The binder covered a largely nonpolar surface of a CHAT domain-containing protein from Micromonospora radicis, made up of one face of a helix and the loop near the end of the chain. It was a minibinder of 92 residues. Every structure and outcome described here was predicted by computation, and none was measured in an experiment.

Target sequence: MAGVDVDFVLLARLLKGTDHPPTLLVLNACDSYEGAETLLDVVPVVVAMVDEISDAAAKAFVIKFYAAIASGQSLASALAQGQAASEFLTGEGNTPEVLTQPGLRSEDVLLVTAPPS

Starting binder sequence: MKNLSKKERKKIIDMMIEAADAVLSNFLRYKKAGMDEEIILPQYQRLAISIFNSLGIPVGGKEAKEKMEPFKDELGFTDEEFDRLFAVFDLL

Co-folded model of the target and the binder:
């Protein structure tokens, strides 16, 4: 897998064959948006890069995004926080984008339960 | 991941290890804060699996550690980097 040119159709077929396909897939390669819709057949949420992204911006996005998701925040909030970190660091806040399957609204998606109040 | 150099793959792996650290840290924080582990553990397990699947490794559940081991040298992990990622494997 690593170091091999893997098209998104092949990746989707590999993931579909697992017992526990992921709920979320982050495509942390530059300009990955075009193929991301193919992956939505397998996973309900895909984060992709719509353009080239610097290593620094991608790192800031991914770290803040997963931290927000893991803290119980919605997909929309996590995306916004990751985008803000990338924007603050390099001005590339609009390069990461989220795609969801039809009928999902990113503000309604919680990947972990918020703590009880 | 597309036609990435070994150096570029390593940078992506490093970023995903730091994301895995954040997942584990939040799990431990909520567990320490008294959230029911039977409720939160499966949720954090799915996030950990997501990180590995985002690296292009189609693993899930308990087998993830064993399936990841052959990739350690191929992907260029140091033992220290693998140990950091391994902490997340303990959720699986």

At the start, the binder's first helix laid Ala22, Val23, Asn26 and Tyr30 along target residues Ala67, Ala70 and Ser71. Its second helix supplied Gln43, Tyr44, Leu47 and Ile51, spanning the target from Thr113 to Tyr66, and Met35 lay in the loop between. Each step edited the template, meaning the best design so far, and was compared with it.

The first step, L47M/I51F, gave a large predicted loss. In the binder's second helix, Leu47 had packed against target Ile69, Ala70 and Val112, and Ile51 against target Tyr66. The variant could not be placed with confidence. A more flexible methionine or a bulkier phenylalanine may have spoiled the fit, but their effects could not be separated.

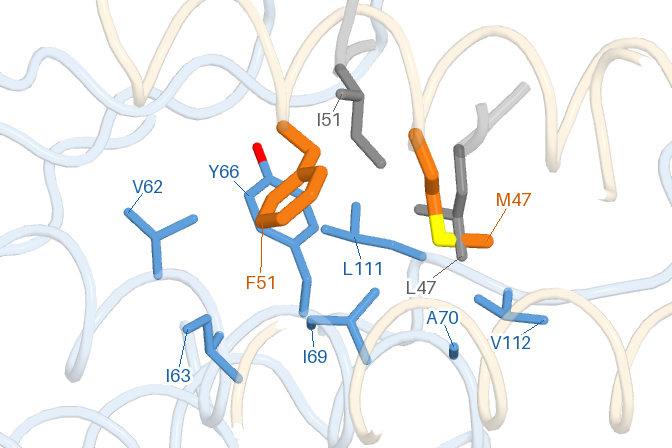
L47M/I51F near target Tyr66, Ile69, Ala70 and Val112, with old side chains in gray, new ones in orange and target residues in blue. Throughout, dashed lines are the polar contacts of just the one model drawn; the description keeps to bonds found in a majority of the models.

Y30D was expected to reduce affinity sharply. From the first helix, binder Tyr30 had hydrogen-bonded to the backbone of target Ser71 and rested against Pro115. No reliable pose remained with aspartate, which was probably too short for that bond and offered no ring to cover the proline.

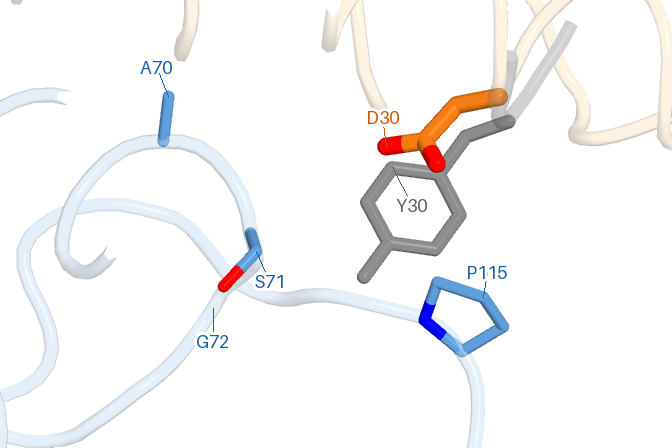
Y30D beside target Ser71 and Pro115.

With Q43L/Y44D, computed binding fell steeply. Binder Gln43 had touched target Val112 and hydrogen-bonded to Thr113, including its backbone. Its neighbor Tyr44 had bonded to the backbone of target Ala70 while packing on Ala70 and Val112. Leucine has no polar group and aspartate has little reach, so either could have caused the resulting uncertainty in placement.

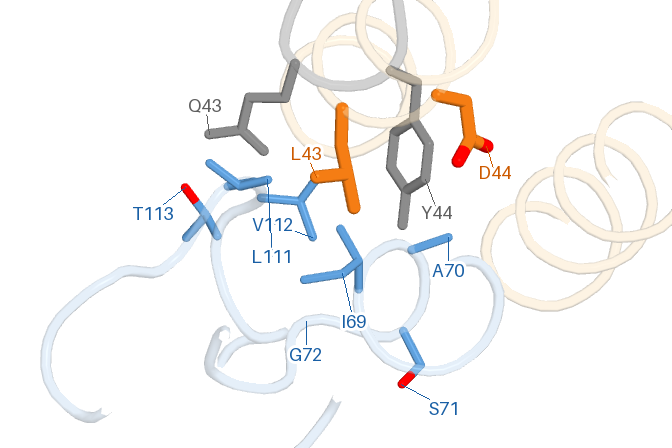
Q43L/Y44D overlaid on the earlier pose, near target Ala70, Val112 and Thr113.

L47F/E74V ranked far lower, and the model settled on no clear arrangement. Binder Glu74, in a loop, had made no steady contact with the target. Suspicion therefore fell on position 47, where a rigid ring may have crowded target Ile69, Ala70 and Val112, although the pair did not establish this.

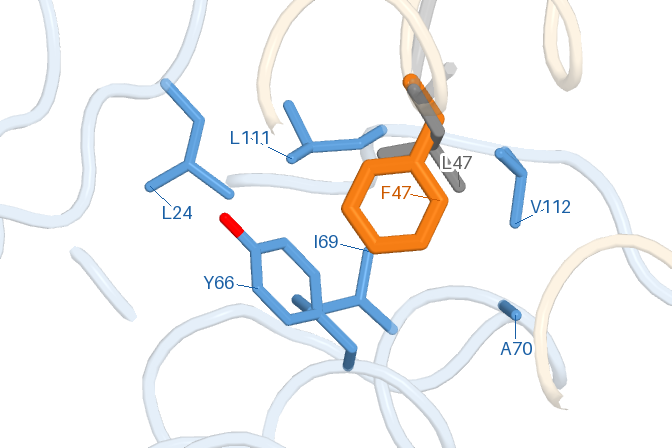
L47F among target Ile69, Ala70 and Val112.

N26L made the design much less likely to bind, by the model. Asn26, in the binder's first helix, had lain against target Ala70 and Ser71, and leucine left the pose in doubt. The two side chains are similar in size, suggesting that the flat, polar amide suited this spot better than a branched hydrocarbon.

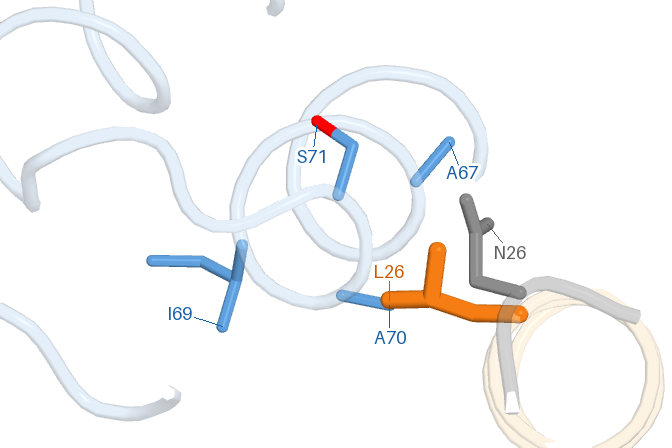
N26L overlaid on the earlier pose, beside target Ala70 and Ser71.

Computed binding went down with A19D. Binder Ala19, in the first helix, had no steady partner, yet aspartate there prevented a confident placement. Lost contacts could not explain this; perhaps a charge was costly so near target Val62, Ile63 and Tyr66.

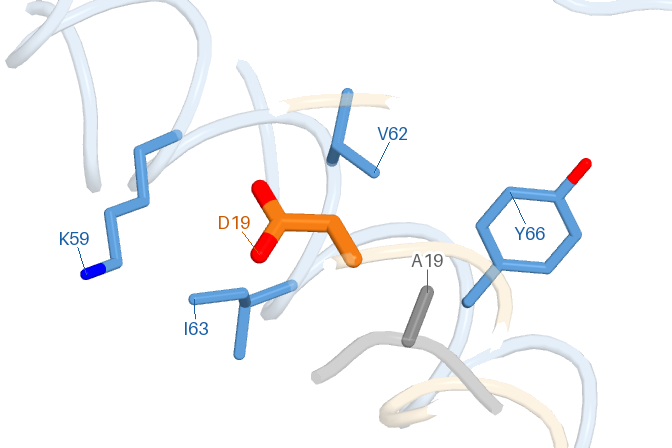
A19D overlaid on the earlier pose, near target Val62, Ile63 and Tyr66.

Q43L on its own brought a large predicted loss. The binder had no dependable pose even with Tyr44 intact. Leucine could in principle cover target Val112, but could not replace the glutamine's hydrogen bonds to Thr113, which pointed to those bonds as an anchor.

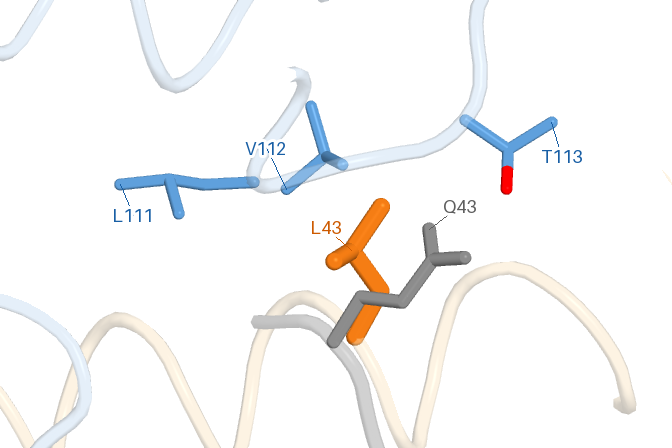
Q43L overlaid on the earlier pose, beside target Val112 and Thr113.

A19H/R46L was expected to reduce affinity greatly. Arg46, in the binder's second helix, had only grazed target Pro21 and Thr23, and Ala19 had held no steady contact. Such sparse contacts did not explain why the pose became uncertain, though histidine may have been too large for position 19.

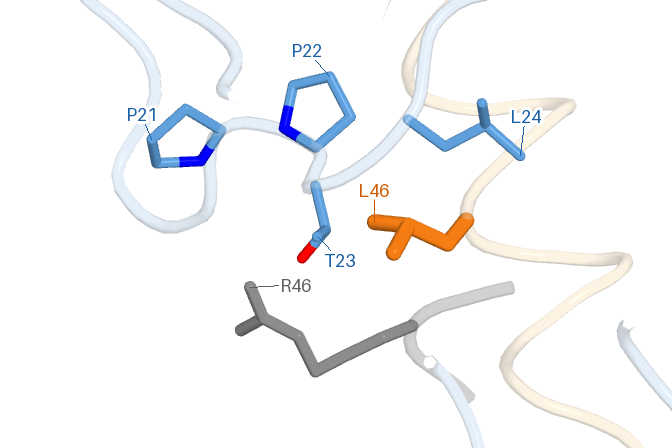
R46L overlaid on the earlier pose, near target Pro21 and Thr23.

A19R/S54R also ranked far below the template. Ser54, in the binder's second helix, had lightly touched target Val26 and Tyr66. Two small residues became long, charged ones, and the complex could no longer be modelled reliably. Crowding or buried charge at either site was a plausible cause.

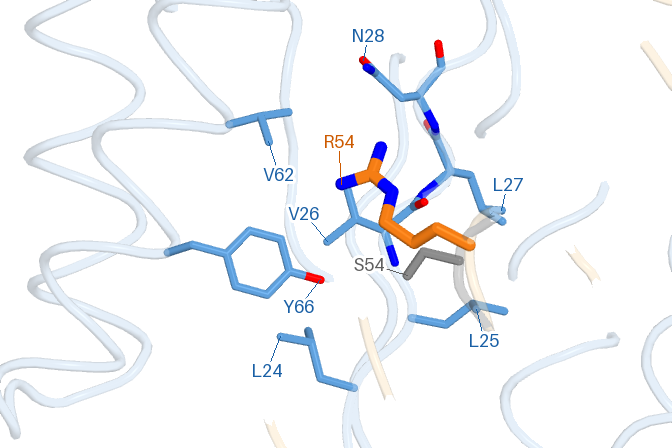
S54R overlaid on the earlier pose, near target Val26 and Tyr66.

For I12V/Y44Q, the predicted loss was large, with no trustworthy pose. Ile12, in the binder's first helix, had lacked a steady contact and lost just a methyl group. The likelier cause was removal of the Tyr44 ring, which had covered target Ala70 and Val112 and held its hydroxyl near the Ala70 backbone.

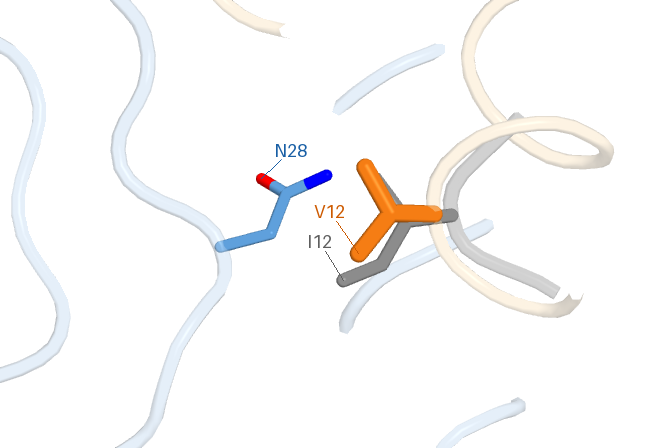
I12V near target Asn28.

K11N/M35N produced a predicted gain. In the first helix, binder Lys11 had had no steady partner, whereas Asn11 brushed target Asp55. In the loop, Asn35 barely reached target Ala114 and Pro115, on which methionine had packed. The pose shifted, bringing binder Ile12 onto target Val4, Met15 onto Val62 and Tyr30 onto Ala114. This wider footprint may have explained the gain, but neither edit could yet take credit. The variant became the template.

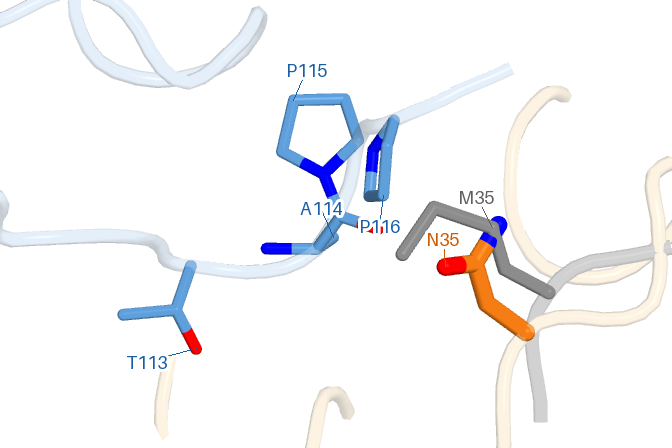
M35N beside target Ala114 and Pro115.

N35M, which restored the methionine, was expected to enhance affinity greatly. Binder Met35 again packed on target Pro115, its long nonpolar side chain presumably covering the ring better than asparagine. The gain came even though binder Ser50 left target Leu24 and binder Glu8 approached the like-charged target Asp55. This new template differed from the start only by K11N, identifying that edit as the helpful half of the preceding pair.

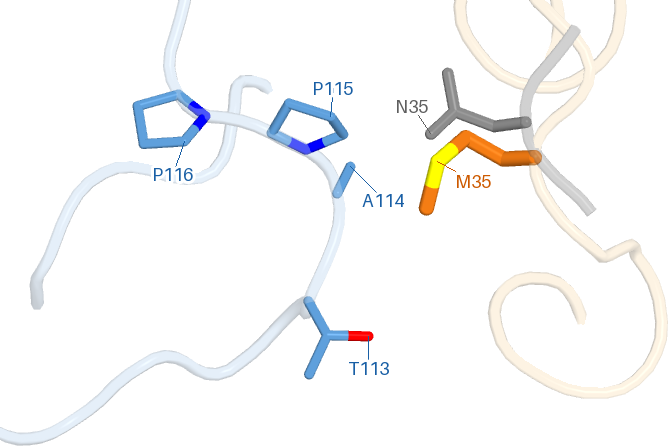
N35M beside target Ala114 and Pro115.

N11I ranked lower. In the template, binder Asn11 had hydrogen-bonded to the backbone of target Asp55 and packed on Lys59. Isoleucine cannot make that side-chain bond, and it met target Leu89 instead as the pose shifted. Binder Asn3, Leu4 and Ile12 found new contacts, but Met15 lost target Lys59 and Val62. A short polar residue thus seemed to position this helix better than either isoleucine or the original lysine.

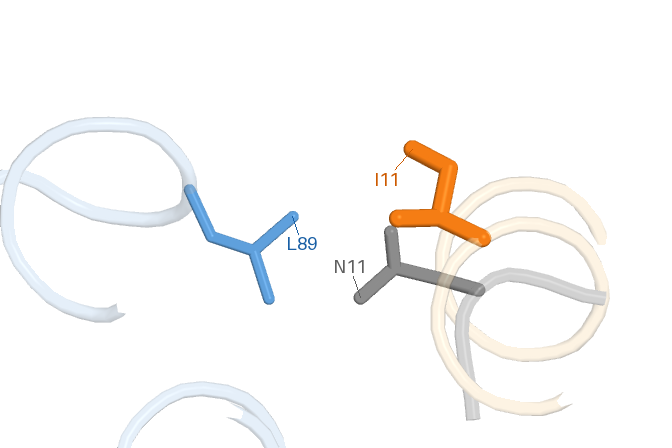
N11I near target Leu89, with the old binder overlaid on the new pose.

S54F left the design less likely to bind, by the model. Binder Ser54 had been hydrogen-bonding to the backbone of target Val26 and to Tyr66. Phenylalanine packed on Val26, Val62 and Tyr66 but gave up those bonds. Nearby, binder Ser50 lost its bond to the backbone of target Leu24 and its packing on Tyr66. The added nonpolar contact, here and through binder Ile49 and Asn53, apparently did not repay the lost hydrogen bonds.

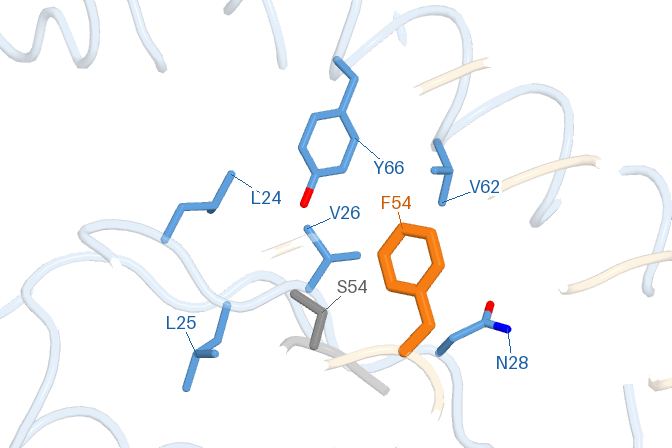
S54F among target Val26, Val62 and Tyr66.

Computed binding went up with N53Q. In the binder's second helix, Asn53 had packed on target Leu15 and Pro22, while the longer glutamine only skimmed these and Leu25. Elsewhere, binder Met15 gained target Ala58, Ser50 gained Leu24 and Ile57 gained Val6, and binder Glu8 moved away from target Asp55. Against that, binder Gln43 lost its packing on Thr113 and Ser54 its bond to Tyr66. The benefit probably came from this resettling more than from the glutamine's own contacts. The edit was carried into the template.

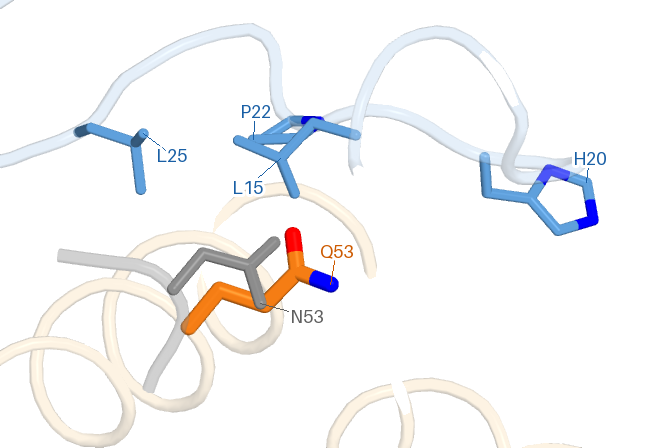
N53Q near target Leu15, Pro22 and Leu25.

A19F/Q53Y caused a large predicted loss. Binder Ala19 by now rested on target Tyr66, and phenylalanine added Val62, while binder Tyr53 packed on target Leu15 and Pro22. However, binder Ala22 lost target Ala67, and Ser50 lost both its bond and its packing with Tyr66, though it gained a bond to the backbone of target Thr23. One or both rings may have wedged the neighboring residues away from their partners.

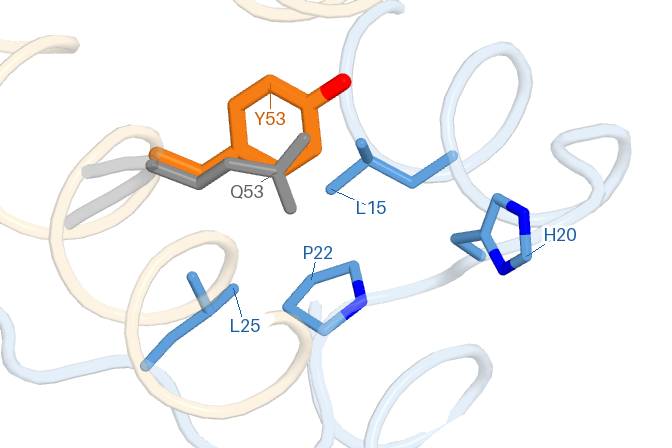
Q53Y near target Leu15 and Pro22.

Q43M ranked much lower. Methionine kept the binder's contact with target Val112 but lost the hydrogen bonds to Thr113, and the binder adopted a different pose. Together with Q43L, this suggested that nonpolar packing could not substitute for the glutamine amide.

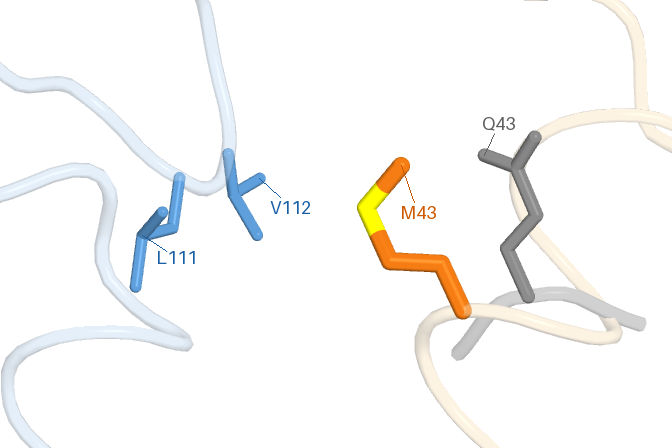
Q43M near target Val112, with the old binder overlaid on the new pose.

E8Y was expected to reduce affinity substantially. Glu8, early in the binder's first helix, had just touched target Met1 and Ala2, and tyrosine just touched Asp55. Binder Gln43 regained packing on Thr113, but Ser50 lost packing on target Tyr66, and binder Ile57 and Leu92 both left target Leu11. These distant losses may have mattered, since the weak local contacts did not explain so large a change.

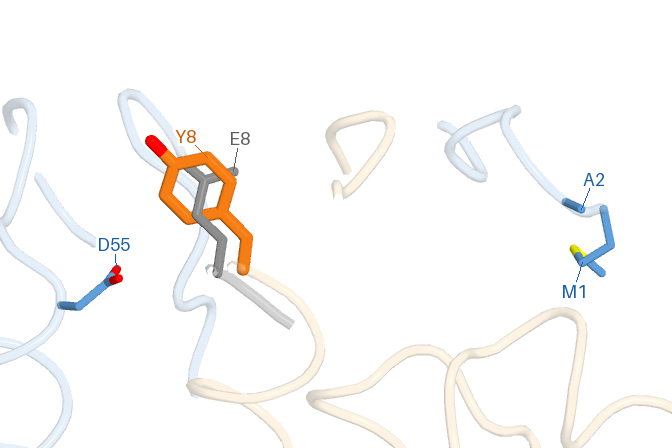
E8Y near target Met1, Ala2 and Asp55.

With L47K, computed binding dropped a long way. Binder Leu47 had sat against target Tyr66, Ile69 and Ala70, and lysine left no convincing pose. It probably brought a charge into a nonpolar patch with nothing to compensate for it. The methionine and phenylalanine variants hinted that shape mattered too, although each carried a second edit.

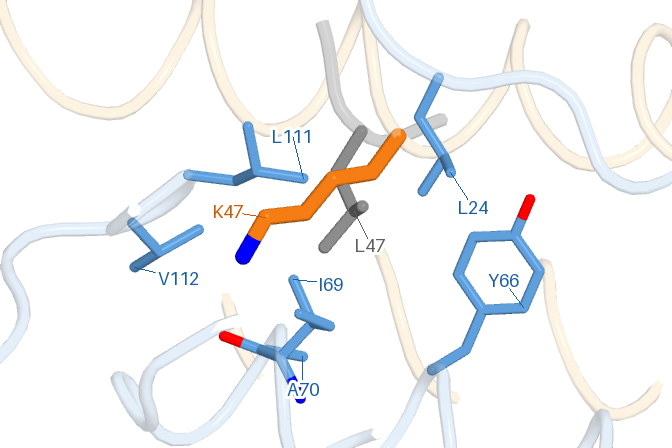
L47K overlaid on the earlier pose, among target Tyr66, Ile69 and Ala70.

The best design overall carried K11N/N53Q. It ranked far above the start, and its interface was predicted with confidence.

Final binder sequence: MKNLSKKERKNIIDMMIEAADAVLSNFLRYKKAGMDEEIILPQYQRLAISIFQSLGIPVGGKEAKEKMEPFKDELGFTDEEFDRLFAVFDLL

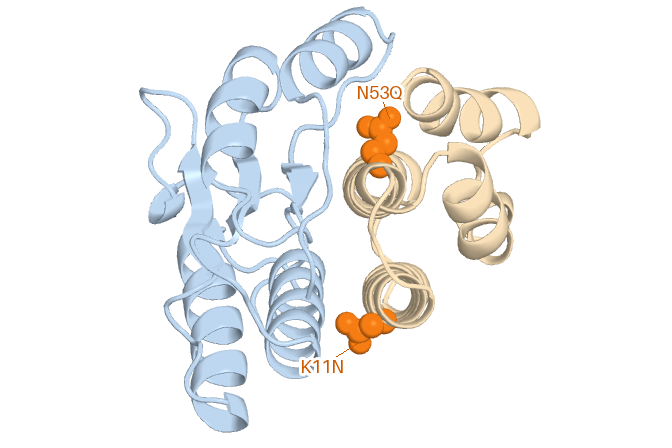
The final complex, with the target in pale blue, the binder in pale orange and the side chains that differ from the start as orange spheres.

The predictions favored a nonpolar core bordered by well-placed hydrogen bonds. Binder Leu47 and Ile51 covered the patch around target Tyr66, Ile69 and Ala70, with Asn26 alongside. Binder Tyr30 and Tyr44 combined ring packing with bonds to the target backbone at Ser71 and Ala70, though Tyr44 was never edited alone. Binder position 43 needed an amide for target Thr113, and position 35 did better with methionine against target Pro115.

Elsewhere the model preferred small or neutral polar residues on the binder: asparagine at 11 beside target Asp55, alanine at 19 against Tyr66, glutamine at 53, and serine at 54, which joined Ser50 in bonding to the backbone of the target's strand. The final model also placed binder Ile57 and the last few residues against target Leu10, Leu11 and Leu14, and paired binder Glu18 with target Lys59, but those binder positions went untested. The predictions argued against charge at binder positions 19, 30 and 47, against new aromatic rings at 8 and 54, and against trading a hydrogen-bonding side chain for nonpolar bulk.